# A minibinder interface with a BON domain-containing protein

The target was a BON domain-containing protein from Rhodobacterales.

Target sequence: MASWERSNHPSVVGRAHILDALRQLKPPASLSVTQITVEGKAATITGRLTRDGHGLFLFCQILRFTTPERSQIAQIISVEQKER

Starting binder: SNSFYELFKNAPLEDAEILFRLLIWILYPIAKKKASKEKSEKLDKIFAKFEKAFEGEDEEEIEELFEELEELIEEIAEENGIDKEIIKAIFFNN

This is the structural model for those sequences.
Amino acid sequence: MASWERSNHPSVVGRAHILDALRQLKPPASLSVTQITVEGKAATITGRLTRDGHGLFLFCQILRFTTPERSQIAQIISVEQKER
Amino acid sequence: SNSFYELFKNAPLEDAEILFRLLIWILYPIAKKKASKEKSEKLDKIFAKFEKAFEGEDEEEIEELFEELEELIEEIAEENGIDKEIIKAIFFNN
Repeated sequence: MASWERSNHPSVVGRAHILDALRQLKPPASLSVTQITVEGKAATITGRLTRDGHGLFLFCQILRFTTPERSQIAQIISVEQKER
Repeated sequence: SNSFYELFKNAPLEDAEILFRLLIWILYPIAKKKASKEKSEKLDKIFAKFEKAFEGEDEEEIEELFEELEELIEEIAEENGIDKEIIKAIFFNN
């Protein structure tokens, strides 16, 4: 059973529920990547993004997979923190 | 060599769509900022076709669309010096 954990949001459990939430997700207005790490069953992306009317955020996306082949998602962790 | 679709071709269709939507969340703001108007419109058309292909569970069309997307992203990256290794690092099995 896959899950999506986001800062300041309730957890989402189940692929169908995750897809419903992702289909409603608006892309950031801009985004730049600082670092990507891929190792074994995990991938992490960090960087900065902007949202219209809300300014600049630091972000981290962590994808955990069930196997090293990365064909099945176990968990998504998404953190955003406003940068002053 | 690996393409976007080769990373997903053995995935359940739901996992493939989750990965696709995470991919566009990252790539869309980058690509739209850097693409010419022509390529930006082509990108939007490809994404609209993905929506229909996932809804219809058309795996053959999804495969073709991943190939088209990869080609377009490579073209945009070349024109603007965007490091396409960022995309590859997310999706290639090590």

The structures and binding effects described here, however plausible, were computed rather than measured.

## Helix 2 and the loop before it

The first mutant combined L19Y, R21K and A89S. In binder helix 2, L19 had packed on target F65 and I73, and R21 on target L22 and R23; A89, in helix 5, had grazed target I36 and V38. When these were tried, predicted binding dropped sharply. Y19 kept its neighbours and hydrogen-bonded to the backbone of target R70, but K21 left target R23 and the binder's loop released target S71 and Q72. No single mutation could be blamed, and the starting design remained the incumbent.

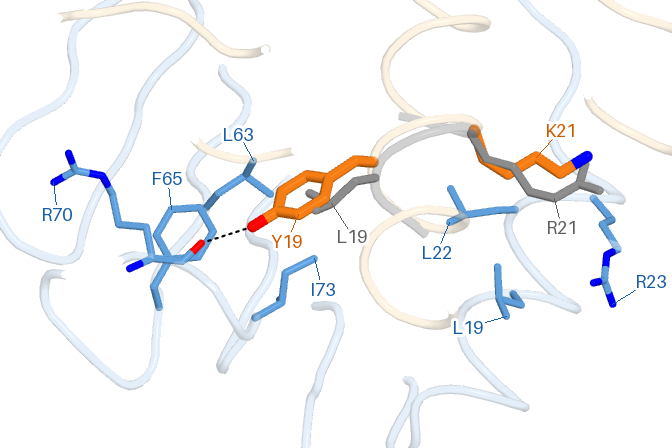
L19Y and R21K near target L22, R23, F65, R70 and I73, with old side chains gray, new ones orange and target residues blue. Each close-up shows one of several predicted models, with close polar atoms joined by dashes; the text counts only contacts that most of the models share.

Next came A11V, I18L, L19A and A89I. Besides the contacts of binder L19 and A89, A11 had touched target S71, and I18 had nestled among target R15, I18, L19, L22 and I73. As long as this set was included, the binder was expected to fall far short of the incumbent. L18 no longer reached target L22 or I73, and neither A19 nor I89 made steady contact. Thinner hydrophobic packing around target I73 probably contributed.

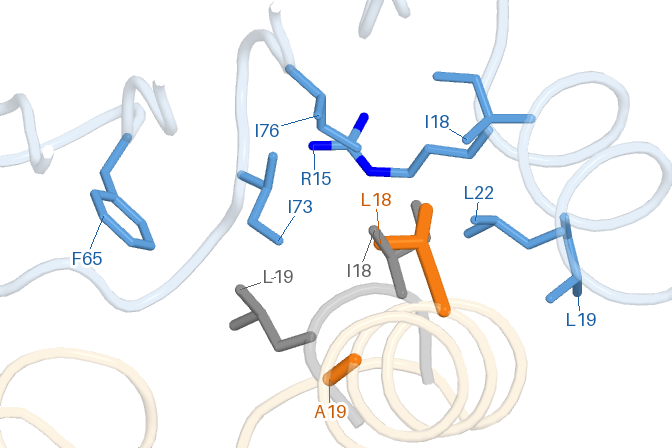
I18L and L19A near target R15, I18, L19, L22, F65 and I73.

P12N alone replaced a loop proline that had rested on target Q72. With it in place, predicted binding fell. N12 found no lasting partner, and binder A11 slipped off target S71. The rigid proline may have helped position the loop in this setting.

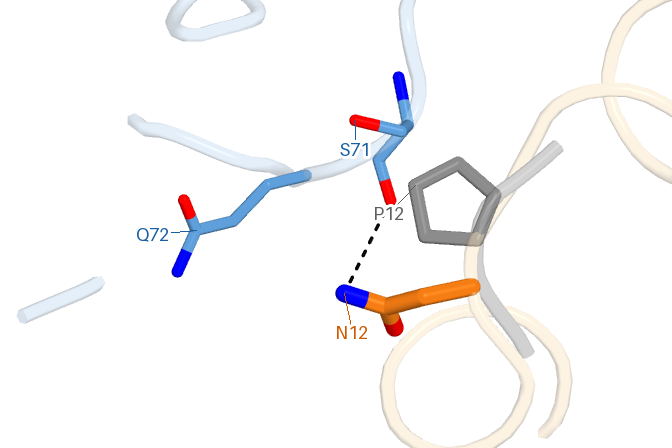
P12N beside target S71 and Q72, with the old binder laid onto the new pose.

D15K, L19I and A89L followed. Binder D15 had formed a salt bridge with target R15 and a hydrogen bond to the backbone of target I73, the residue on which binder L19 also packed. As a variant of the incumbent, this was a weaker predicted binder. K15 bonded instead to the backbone of target R70, while I19 and L89 only brushed the target. Replacing an acid with a base beside an arginine was one likely cost.

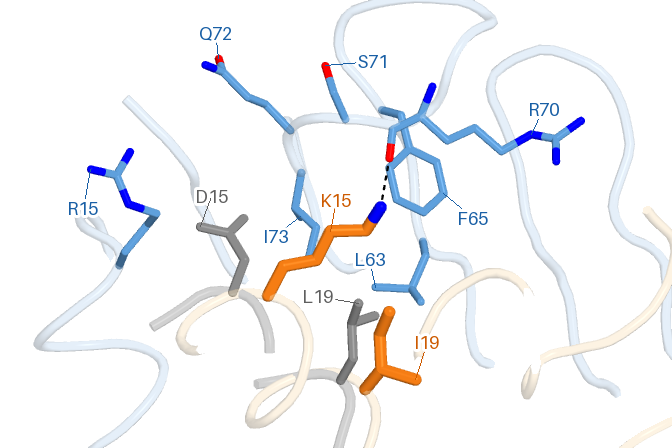
D15K and L19I near target R15, L63, F65, R70 and I73.

## The middle and far end of helix 2

I26Y enlarged a residue that had lightly touched target L31, V33 and I45. The mutant was dropped, its modelled binding far worse. Y26 packed on target L31, I45 and Q61 and hydrogen-bonded to the last, but binder L22 lost target L63 and binder W25 lost target P28. The ring may have made room by displacing its neighbours.

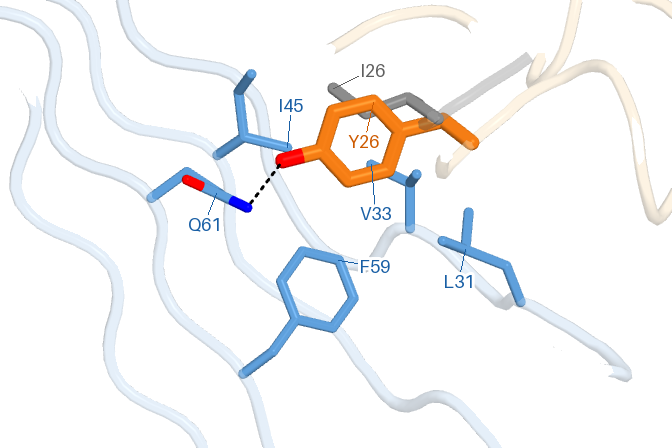
I26Y among target L31, V33, I45, F59 and Q61.

R21K returned with I30L and N94H. Binder R21 had lain against target L22 and R23, I30 against target L31, and the terminal N94 loosely near target V38 and R70. By prediction, this mutant probably bound far less strongly. It could not be placed reliably on the target, leaving no contacts to explain the loss.

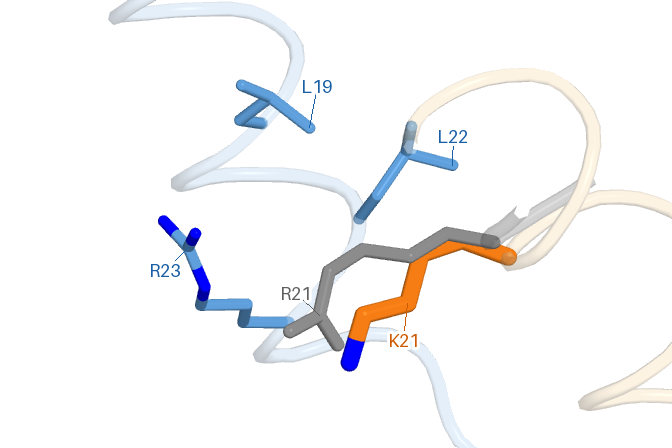
R21K near target L19, L22 and R23.

A11S, R21W, I30W and F92D altered residues that had met target S71, L22 and R23, L31, and, faintly, V38 and R70. When they were tried, computed binding dropped steeply. No dependable binding arrangement emerged, so crowding by the tryptophans remained a guess.

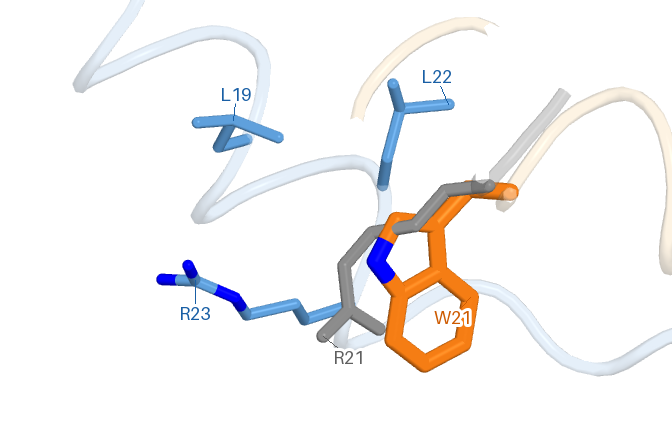
R21W near target L19, L22 and R23.

Another mutant carried I26T, I30Q, I86L and N93A. Binder I26 and I30 had bordered target L31, I86 had grazed target I36, and N93 had lacked a steady partner. With these included, the binder was predicted to trail the incumbent badly. T26 and Q30 both touched target L31, and Q30 bonded to its backbone, yet binder W25 lost target L31 and L49. The polar replacements may have unsettled the tryptophan's hydrophobic seat.

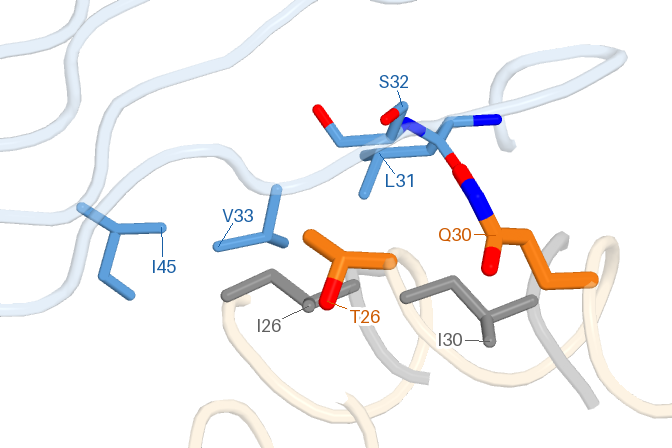
I30Q and I26T near target L31, S32, V33 and I45.

R21K was then made alone, changing the arginine that had packed on target L22 and R23 despite the latter's like charge. With lysine in place, predicted binding fell sharply, and the binder's placement became uncertain. This mutation could thus have accounted for the earlier losses that included it. Since both residues are positive, charge alone was no explanation; arginine's longer, flat-ended side chain perhaps packed better.

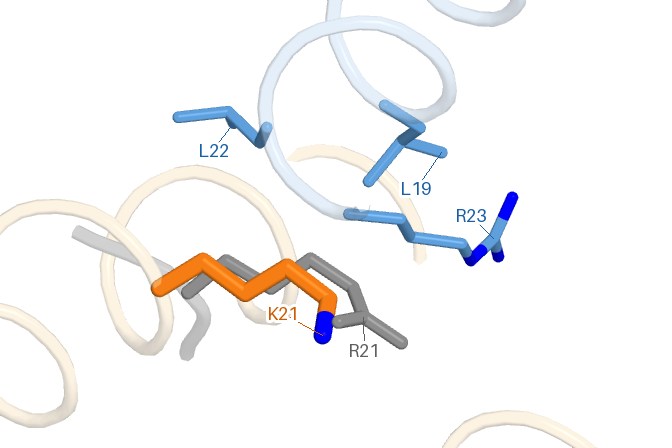
R21K beside target L19, L22 and R23.

## Helix 5 and the target's strands

P12N reappeared with A89L and I90L. Binder P12 had rested on target Q72, A89 had skimmed target I36 and V38, and I90 had packed on target I36. This variant was a stronger predicted binder and became the incumbent, carrying all three mutations forward. N12 hydrogen-bonded to the backbone of target S71 and L89 packed on target V33, while L90 kept only a light touch. Binder N2 and L7 also engaged target V38. Because P12N alone had been unfavourable, the gain apparently required one or both changes in helix 5.

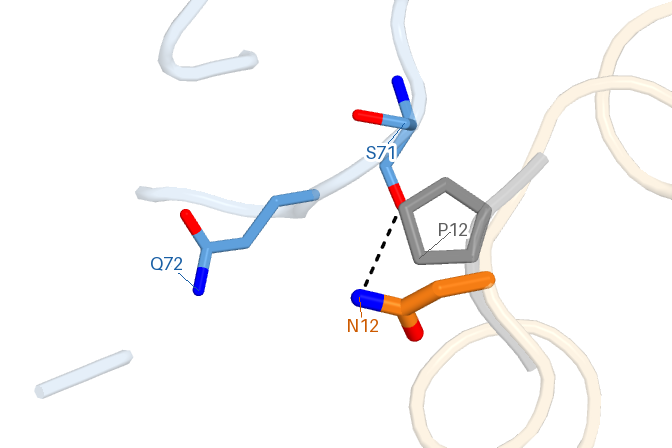
P12N beside target S71 and Q72, with the old binder superposed on the new pose.

L7V, I18Y, I86V and L90A came next. Binder L7 had packed on target V38, A43 and F65, and I18 on target R15, I18, L19 and I73; I86 and L90 had brushed target V33 and I36, respectively. The mutant was discarded, with much poorer predicted binding. Y18 kept the same partners, but V7 retained only target A43, V86 and A90 lost contact, and binder D15 stopped packing on target R15 and I73. Shortened side chains, a bulky tyrosine, or both could have been responsible.

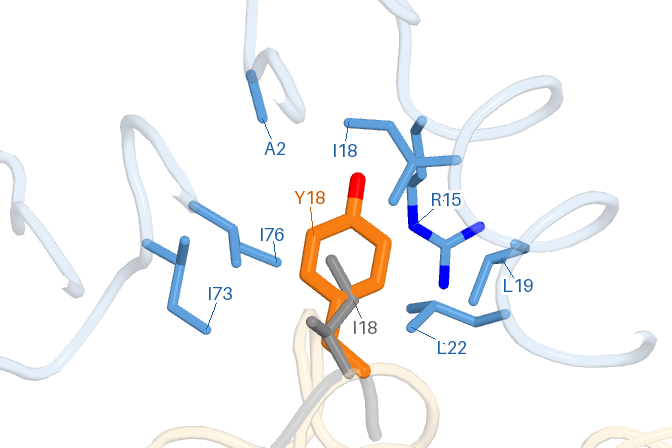
I18Y among target R15, I18, L19, L22 and I73.

I86F changed only the isoleucine that had just reached target V33. By prediction, this mutant probably bound more strongly, and it became the incumbent. F86 lay across target L31, S32 and V33, and binder L89 added target T34. Binder I26 settled on target L31 as binder P29 and I30 left it. The aromatic ring seemed to cover a stretch of strand beyond isoleucine's reach.

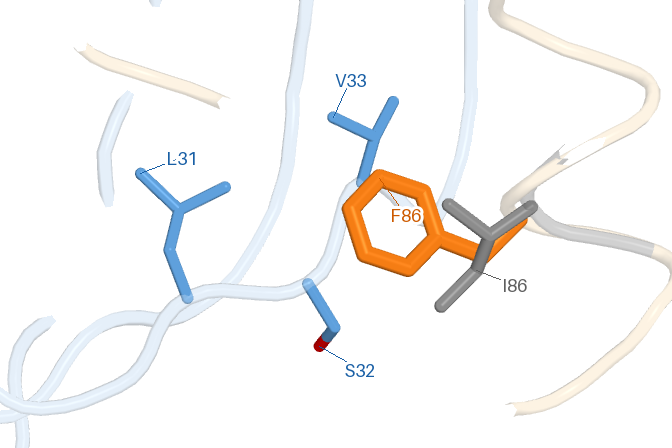
I86F beside target L31, S32 and V33.

## Helix 1 and the charges around target R23

L7I, N10A, A16K and R21E arrived together. In helix 1, L7 had packed on target V38, A43 and F65, and N10 had skirted target E69, R70 and S71. Binder A16 had lacked steady contact, while R21 still faced target R23. When the set was tried, modelled binding rose, and all four passed into the new incumbent. E21 formed a salt bridge with target R23 and packed on target L19 and L22. I7 exchanged target F65 for L63, A10 met target R70, and K16 stayed free. Turning repulsion into attraction was a plausible reason, though no mutant isolated it.

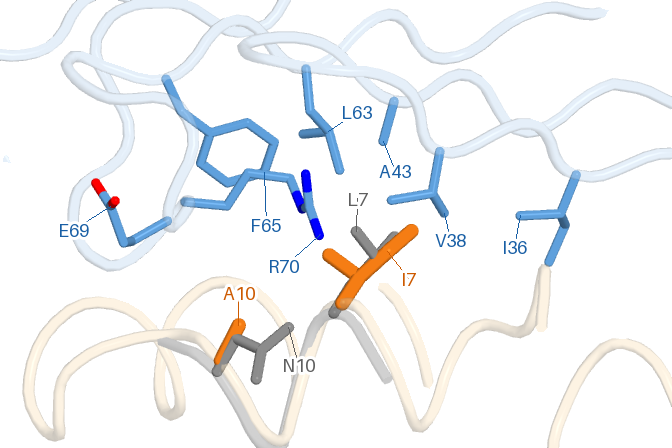
L7I and N10A near target V38, A43, L63, F65 and R70.

The next mutant held E6A, E17K, G56E and E85K. Binder E6 had touched target V38, and E17 had packed on target L19 and paired with target R23; the others had no steady contacts. With these included, the binder was expected to track the incumbent closely, and they were not kept. A6 lost contact and K17 lost the salt bridge, but binder E51 paired with target R23, perhaps compensating.

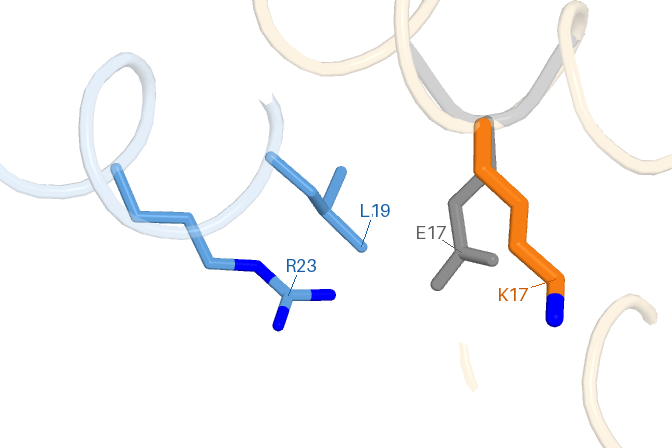
E17K near target L19 and R23.

E6S alone shortened the glutamate lying on target V38. With serine in place, predicted binding stayed level and the incumbent stood. S6 only grazed that valine, suggesting that this contact mattered little.

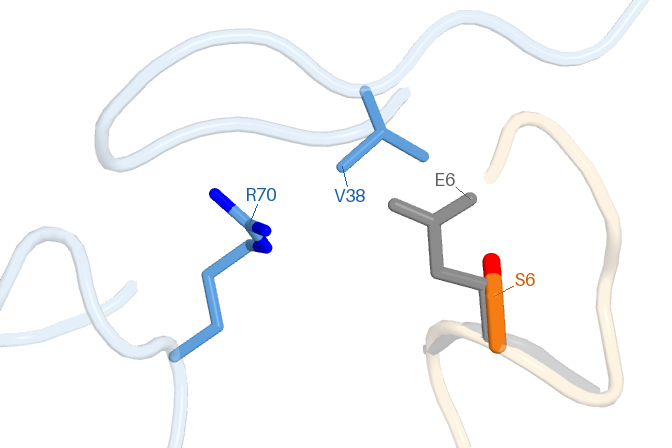
E6S near target V38 and R70.

S3F, I7V and I18Y followed. Binder S3 had brushed target I36 and V38, I7 had packed on target V38, A43 and L63, and I18 on target R15 and I18. As a variant of the incumbent, this was a far weaker predicted binder, with no trustworthy placement to interpret. Valine at 7 and tyrosine at 18 had again accompanied a large loss, but their effects remained entangled.

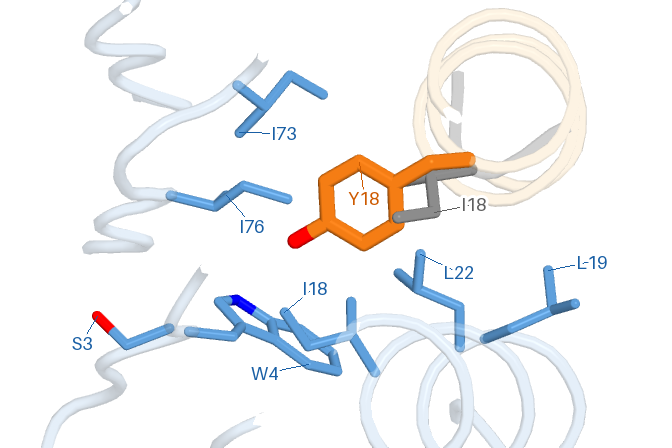
I18Y near target I18, L19, L22 and I73, with the mutant laid onto the earlier design's pose.

N2Y replaced an asparagine that had touched target T37 and bonded to the backbone of target V38. The prediction was no gain, no loss, and the incumbent stayed. Y2 packed on target V38, possibly offsetting the missing hydrogen bond and helix 1's lost contacts with target L63 and R70.

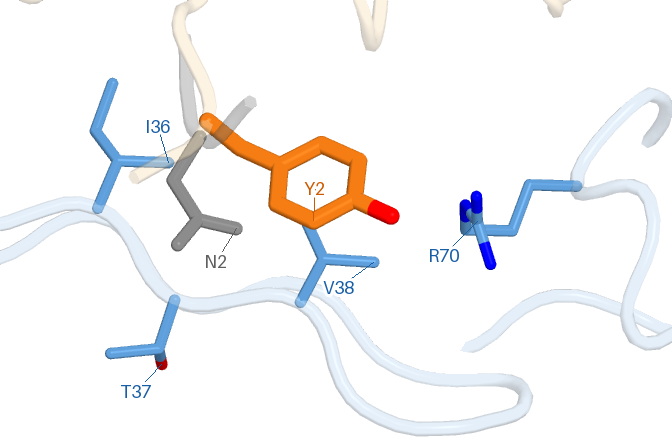
N2Y near target I36, T37, V38 and R70.

I7V was also combined with E17Y, F86E and L89T. Binder I7 had sat on target V38, A43 and L63, E17 had paired with target R23, and F86 and L89 had covered much of target L31 through I36. By prediction, this mutant probably bound less strongly. The binder shifted: V7 met target V38 and F65, and Y17 hydrogen-bonded to target R23, but E86 lost contact and T89 scarcely reached target V33. Removing hydrophobic cover from that strand was a likely contributor.

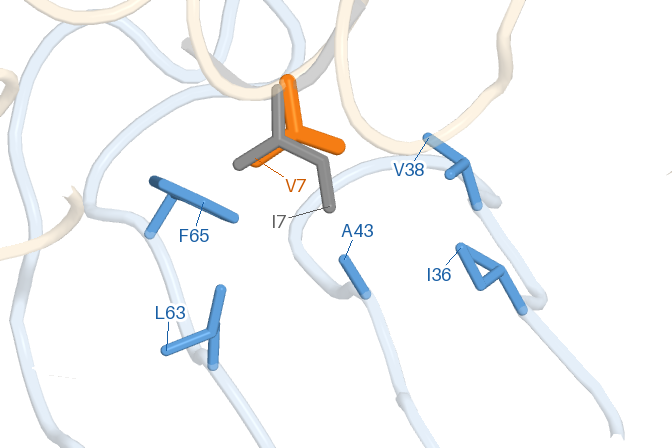
I7V near target V38, A43, L63 and F65.

N2Q, E6I, A11N and E17T were made together. Binder N2 and E6 had engaged target V38, A11 had skimmed target R70 and S71, and E17 had bridged to target R23. When they were tried, computed binding dropped sharply. N11 gained a backbone hydrogen bond with target S71, but Q2 came free, I6 made only glancing contact, and T17 lost the salt bridge. Binder F4 left target I45, and I7 left target V38 and A43, suggesting that helix 1 had been dislodged.

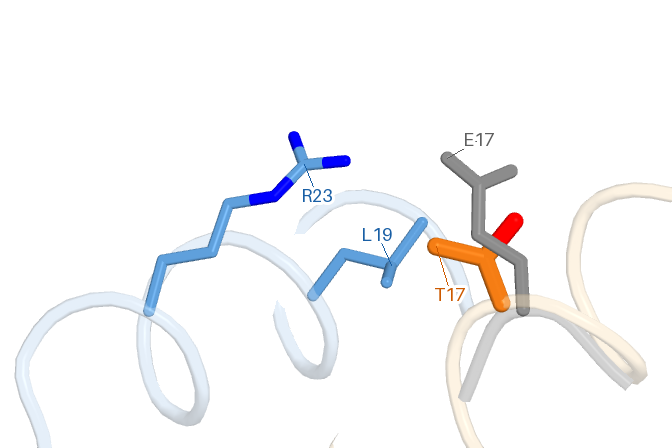
E17T near target L19 and R23.

## The interface as a whole

The best design carried L7I, N10A, P12N, A16K, R21E, I86F, A89L and I90L, and was predicted to bind far better than the starting binder.

Final binder: SNSFYEIFKAANLEDKEILFELLIWILYPIAKKKASKEKSEKLDKIFAKFEKAFEGEDEEEIEELFEELEELIEEIAEENGIDKEFIKLLFFNN

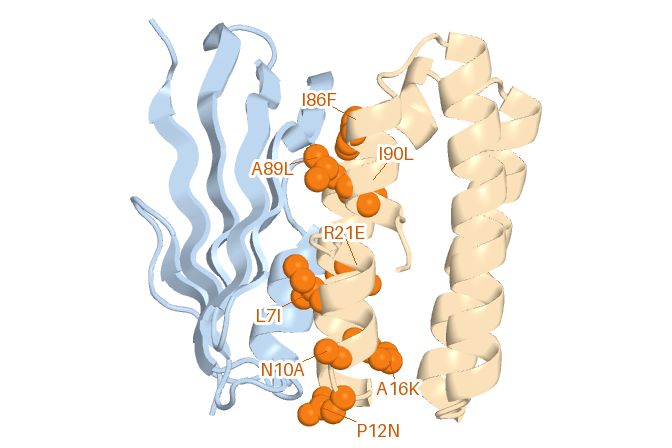
The final complex, with the target pale blue, the binder pale orange and side chains that differ from the start as orange spheres.

The predictions favoured a hydrophobic face on helix 2: aliphatic I18 and L19 against target I18, L63 and I73, and W25 among target L25, P28, L31, L49 and F59. Acids flanked it, with D15 facing target R15, and E17 and E21 facing target R23. On the strands, they favoured leucine or isoleucine at binder position 7, leucine at 89 and phenylalanine at 86, the only gain traced to a single mutation. N12 bonded to the target's backbone only once helix 5 had changed, while positions 2, 6 and 17 tolerated some substitution.

The predictions argued most directly against lysine at 21 and tyrosine at 26. Less certainly, because the mutations came in groups, they disfavoured reversing the charge of binder D15, replacing binder I18 or L19, shortening position 7, and putting small or polar side chains at 86 and 89.